Reading a nanobody interface with an Ssl1-like domain-containing protein

The starting design is a 119-residue nanobody set against a eumetazoan Ssl1-like domain-containing protein. All structures and binding effects here are computed, and none has been measured.

Target: GIPLKRLYDFNRVFEHHGQVRLGMMRHLYVVVDGSRTMEDQDLKPNRLTCTLKLLEYFVEEYFDQNPISQIGIIVTKSKRAEKLTELSGNPRKHIASLKKAVDMTCHGEPSLYNSLSIAMQTLKLVFYIYYL

Starting nanobody: QVKLEESGGGLVQAGRSLRLSCAASEHLSSDYNMGWFRQAPGKERESVAVINADGSRTSYADSVKGRFTISRDNAKKTLYLQMNSLKPEDTAVYYCAALHVDDPFDLSWGQGTQVTVSS

Residues are numbered sequentially along each chain, without an antibody numbering scheme. The nanobody's framework lies along the target stretch from Gln19 to Met25. CDR1 and CDR2 meet the target's Pro67 and Ile68 loop, with a salt bridge from CDR2 to helical Asp64. CDR3 reaches target Gln70, the loop from Leu87 to Gly89, and Lys93. Every mutation is in the nanobody, and each mutant is made from and compared with the running best, initially this design.

What does p.Leu107Glu do in CDR3, where the leucine rests against target Met25?

Result: The mutant scores above the start and becomes the running best. Glu107 only grazes target Gln19. Elsewhere, nanobody Leu99, Val101 and Pro104 gain contact with target Ile68, Gly89 and Leu125, respectively, while framework Glu44 stops packing against target Arg21. The benefit may come from CDR3 settling differently, since the glutamate itself touches so little.

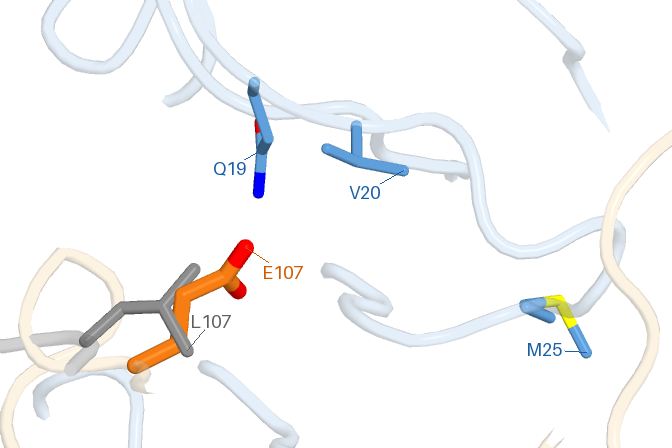
The p.Leu107Glu site with target Gln19, Val20 and Met25; close-ups show the old side chain in gray, the new one in orange and target residues in blue. Only one of the repeated predictions is pictured each time, with dashes for its possible hydrogen bonds; the text follows the consensus of the predictions, so the two can differ.

Val50 in CDR2 sits against target Pro67 and Ile68. How does p.Val50Leu fare?

Result: It scores far below the running best, and no reliable placement emerges. Leucine is also hydrophobic but reaches farther, so it may crowd this loop.

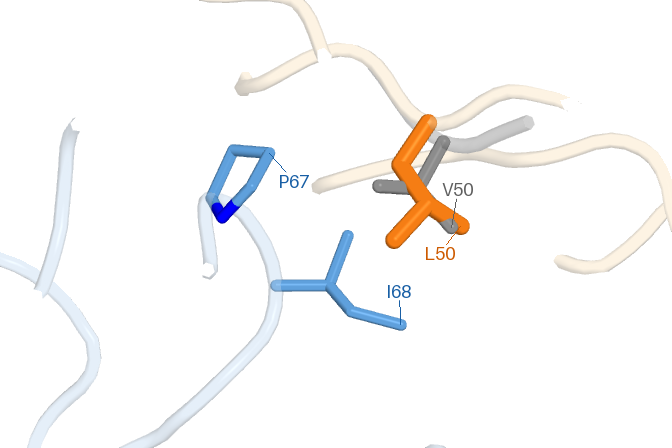
The p.Val50Leu site beside target Pro67 and Ile68.

In CDR3, Asp102 forms a salt bridge with target Lys93 and hydrogen bonds to Ser88 and, through backbone, Gln70. What follows from p.Asp102Asn?

Result: The mutant falls far below the running best, with its position on the target uncertain. Asparagine keeps the size but removes the charge, which suggests that the pairing with Lys93 matters.

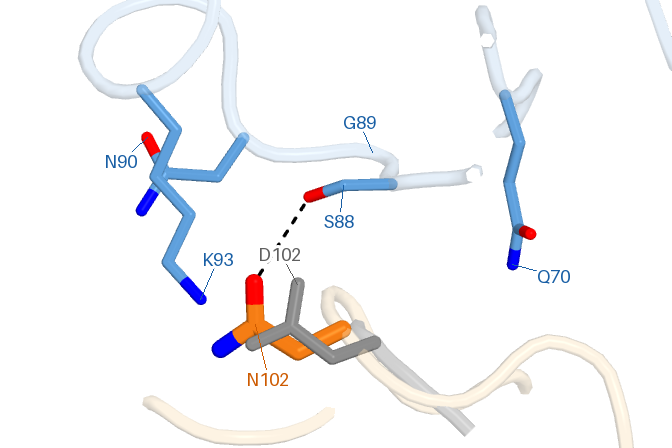
The p.Asp102Asn site with target Gln70, Ser88, Gly89, Asn90 and Lys93.

Leu99 in CDR3 now touches target Arg26 and Ile68. What is the effect of p.Leu99His?

Result: This mutant scores far below the running best and has no dependable binding arrangement. A polar imidazole is probably a poor partner for the hydrocarbon of Ile68.

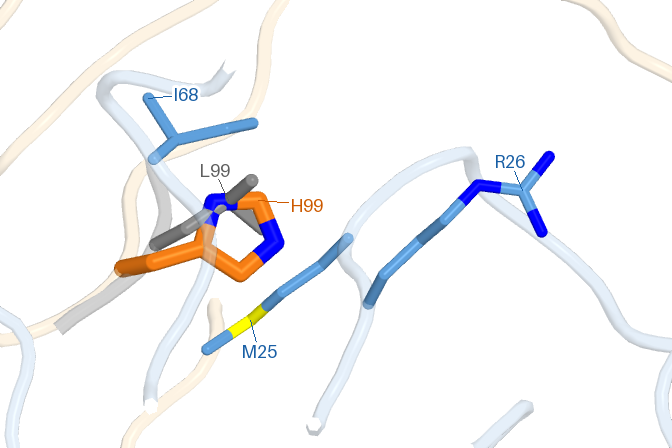
The p.Leu99His site near target Met25, Arg26 and Ile68.

How does p.Leu99Phe fare at that same contact with target Arg26 and Ile68?

Result: It scores above the running best and is carried forward. Phe99 keeps both neighbours, while nanobody Arg57 gains contact with target Phe63, and Val101 with target Asn90. A broad, nonpolar ring plausibly covers Ile68 and the arginine's hydrocarbon stem more fully than leucine does.

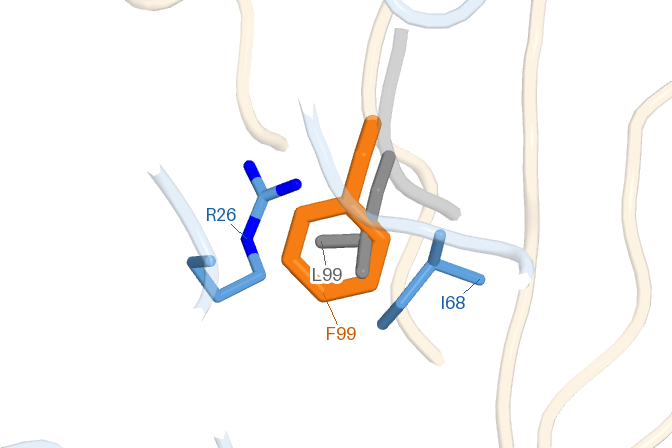
The p.Leu99Phe site against target Arg26 and Ile68.

With phenylalanine lying against target Arg26 and Ile68, what does p.Phe99Arg do?

Result: The score lands far below the running best, and the modelled complex is unreliable. A positive charge next to Arg26 may be repelled, and, like histidine, arginine brings polarity to an apparently nonpolar site.

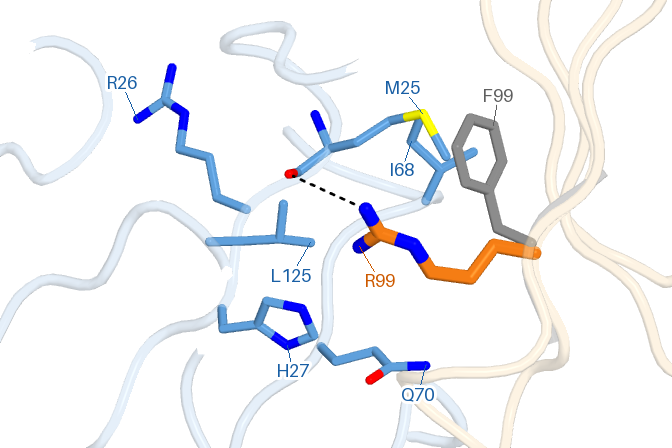
The p.Phe99Arg site among target Met25, Arg26, His27, Ile68, Gln70 and Leu125.

Pro104 in CDR3 nestles against target Leu87 and Leu125. What comes of p.Pro104Ile?

Result: The mutant scores below the running best. Ile104 keeps Leu87 and reaches target His27 and Thr122, but both it and nanobody Phe105 lose Leu125. Proline's compact, rigid ring may hold the loop in the shape that meets that leucine.

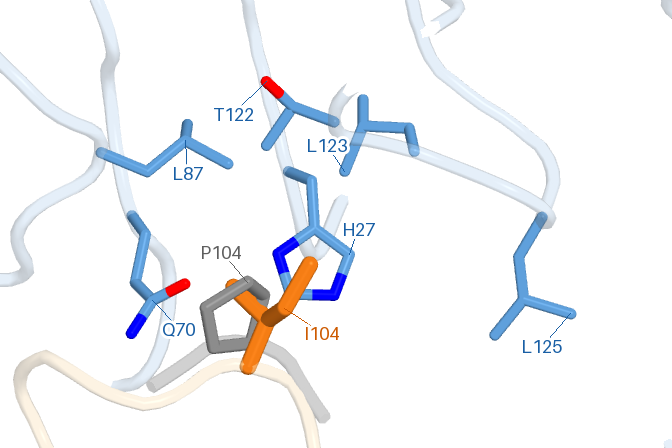
The p.Pro104Ile site with target His27, Gln70, Leu87, Thr122, Leu123 and Leu125.

His100 in CDR3 makes a backbone hydrogen bond to target Gln70. What happens with p.His100Gly?

Result: It scores about level with the running best, so histidine stays. Gly100 makes the same bond, suggesting that the side chain contributes little.

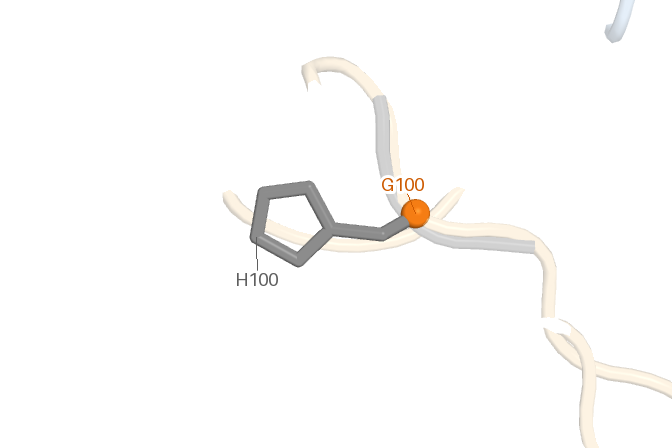
The p.His100Gly site, with no target residue close enough to be drawn.

Back at the proline touching target Leu87 and Leu125, how does p.Pro104Leu compare?

Result: This one scores far below the running best. Leu104 touches only target His27. Nanobody Val101 also loses target Asn90, although framework Arg45 picks up target Val20. As with isoleucine, hydrophobicity alone seems unable to replace proline's shape.

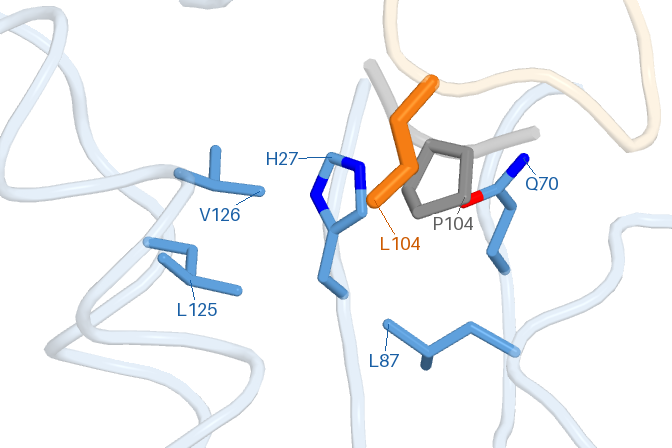
The p.Pro104Leu site with target His27, Gln70, Leu87, Leu125 and Val126.

What does p.Val50Phe do to CDR2's contact with target Pro67 and Ile68?

Result: The mutant ends far below the running best, without a trustworthy docked position. Both larger replacements fare poorly, consistent with a space that suits valine and little more.

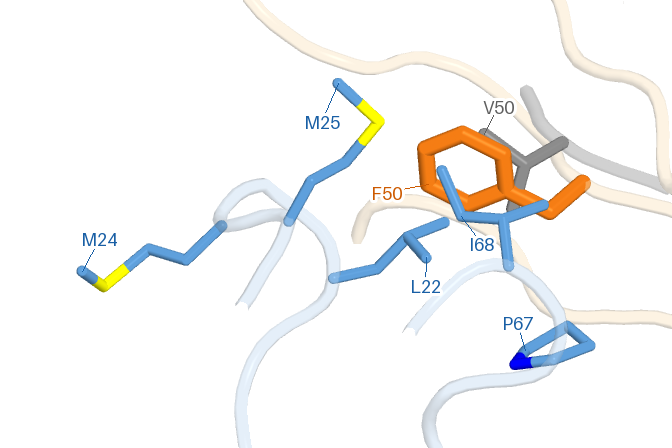
The p.Val50Phe site near target Leu22, Met24, Met25, Pro67 and Ile68.

Asp102 still bonds with target Ser88 and Lys93. What is the outcome of p.Asp102Ser?

Result: It scores far below the running best, and its placement is unresolved. Serine can form hydrogen bonds but is shorter and neutral, again pointing to a need for the carboxylate.

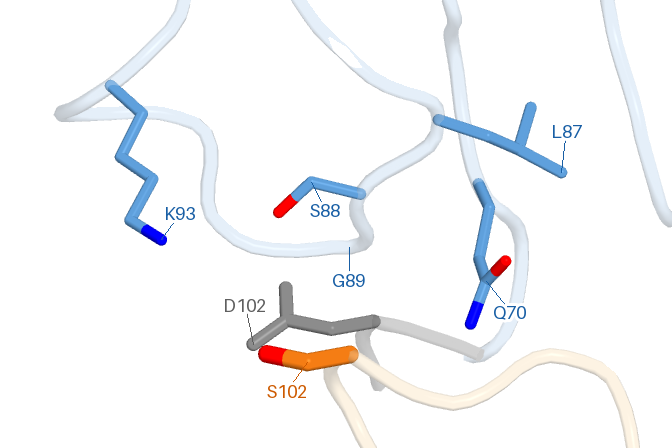
The p.Asp102Ser site with target Gln70, Leu87, Ser88, Gly89 and Lys93.

Arg57 in CDR2 forms salt bridges with target Glu60 and Asp64 and lies against Phe63 and Pro67. How does p.Arg57Ile fare?

Result: The score drops far below the running best, with no convincing model of the complex. Isoleucine lacks both the reach and the positive charge that probably suit this acidic helix face.

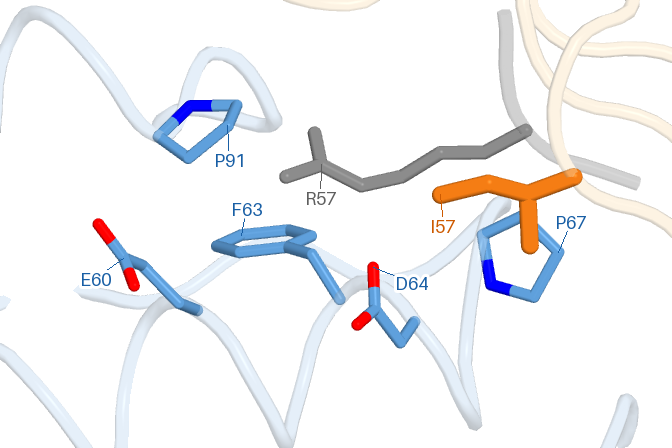
The p.Arg57Ile site with target Glu60, Phe63, Asp64, Pro67 and Pro91.

Phe105 in CDR3 leans on target Lys124 and Leu125. What does p.Phe105Tyr bring?

Result: The mutant scores above the running best and takes its place. Tyr105 keeps Leu125, no longer rests on Lys124, and forms a hydrogen bond to the backbone of target Leu123. The added hydroxyl likely anchors the ring while preserving its nonpolar contact.

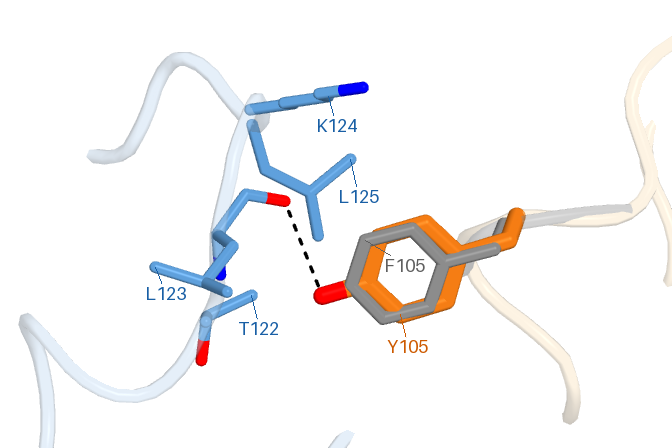
The p.Phe105Tyr site beside target Thr122, Leu123, Lys124 and Leu125.

In CDR1, Asn33 touches target Ile68. What follows from p.Asn33Gly?

Result: The score is essentially unchanged, and asparagine is retained. Gly33 just brushes Ile68; nanobody Arg45 gains target Val20, while Arg57 loses target Pro67. Either the asparagine adds little or these shifts offset its loss.

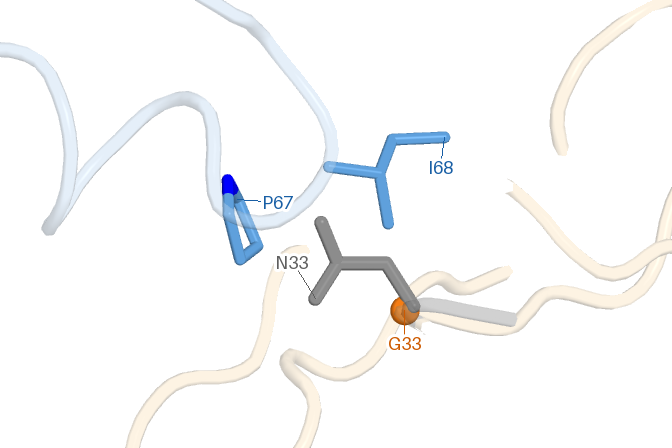
The p.Asn33Gly site near target Pro67 and Ile68.

What about p.Asp102Leu, at the aspartate linked to target Gln70, Ser88 and Lys93?

Result: It scores far below the running best, and no binding mode can be trusted. Leucine offers neither charge nor side-chain hydrogen bonding. All the replacements tried here remove the negative charge, the likeliest shared cause of their low scores.

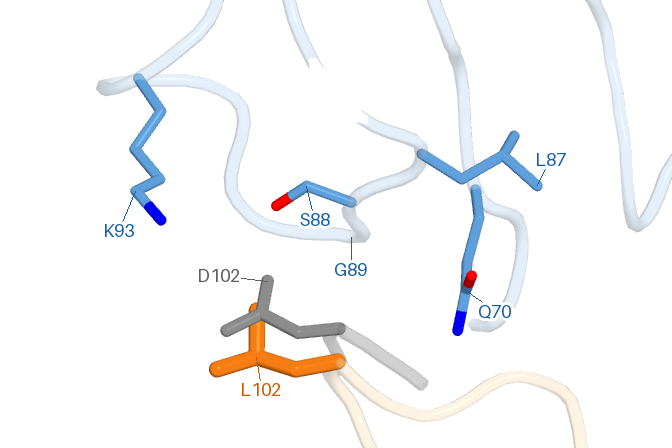
The p.Asp102Leu site with target Gln70, Leu87, Ser88, Gly89 and Lys93.

Asn52 in CDR2 rests against target Pro67. What does p.Asn52Asp do?

Result: The mutant scores below the running best. Asp52 makes only marginal contact with Pro67, although nanobody Asn33 gains a hydrogen bond to that proline's backbone. A charge may be costly beside the nonpolar ring, with no positive partner to compensate.

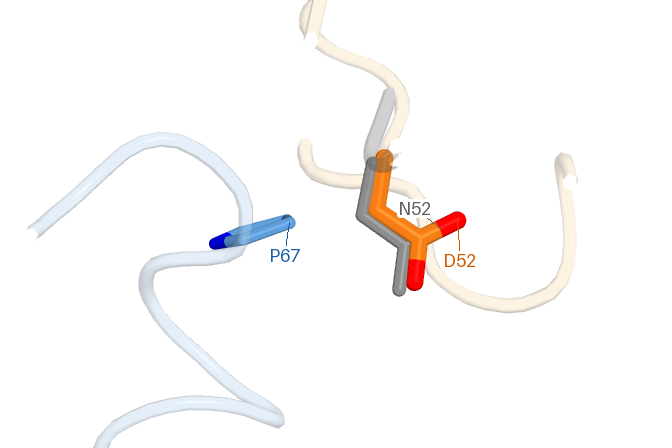
The p.Asn52Asp site beside target Pro67.

The best design overall is p.Leu99Phe/p.Phe105Tyr/p.Leu107Glu. It scores far above the start, and its predicted interface carries moderate confidence.

Final nanobody: QVKLEESGGGLVQAGRSLRLSCAASEHLSSDYNMGWFRQAPGKERESVAVINADGSRTSYADSVKGRFTISRDNAKKTLYLQMNSLKPEDTAVYYCAAFHVDDPYDESWGQGTQVTVSS

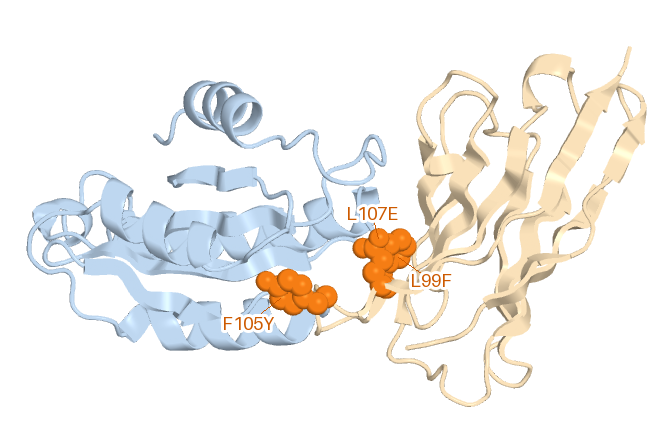
The whole final complex, with the target in pale blue, the nanobody in pale orange and side chains that differ from the start as orange spheres.

For this target, the predictions favor charge pairing at nanobody Asp102, facing target Lys93 and Ser88, and at Arg57, facing target Glu60 and Asp64. Around the target's Pro67 and Ile68, they favor a nanobody with compact valine at 50, neutral asparagine at 52 and a nonpolar ring at 99. The target's Leu87, Leu123 and Leu125 are best met by proline at 104 and tyrosine at 105. Glutamate is preferred to leucine at 107, probably indirectly, while positions 33 and 100 tolerate glycine. The changes to avoid, on these predictions, are removing the charge at 57 or 102, enlarging 50, making 52 acidic, placing polar or positive groups at 99, and exchanging Pro104 for a bulkier aliphatic residue.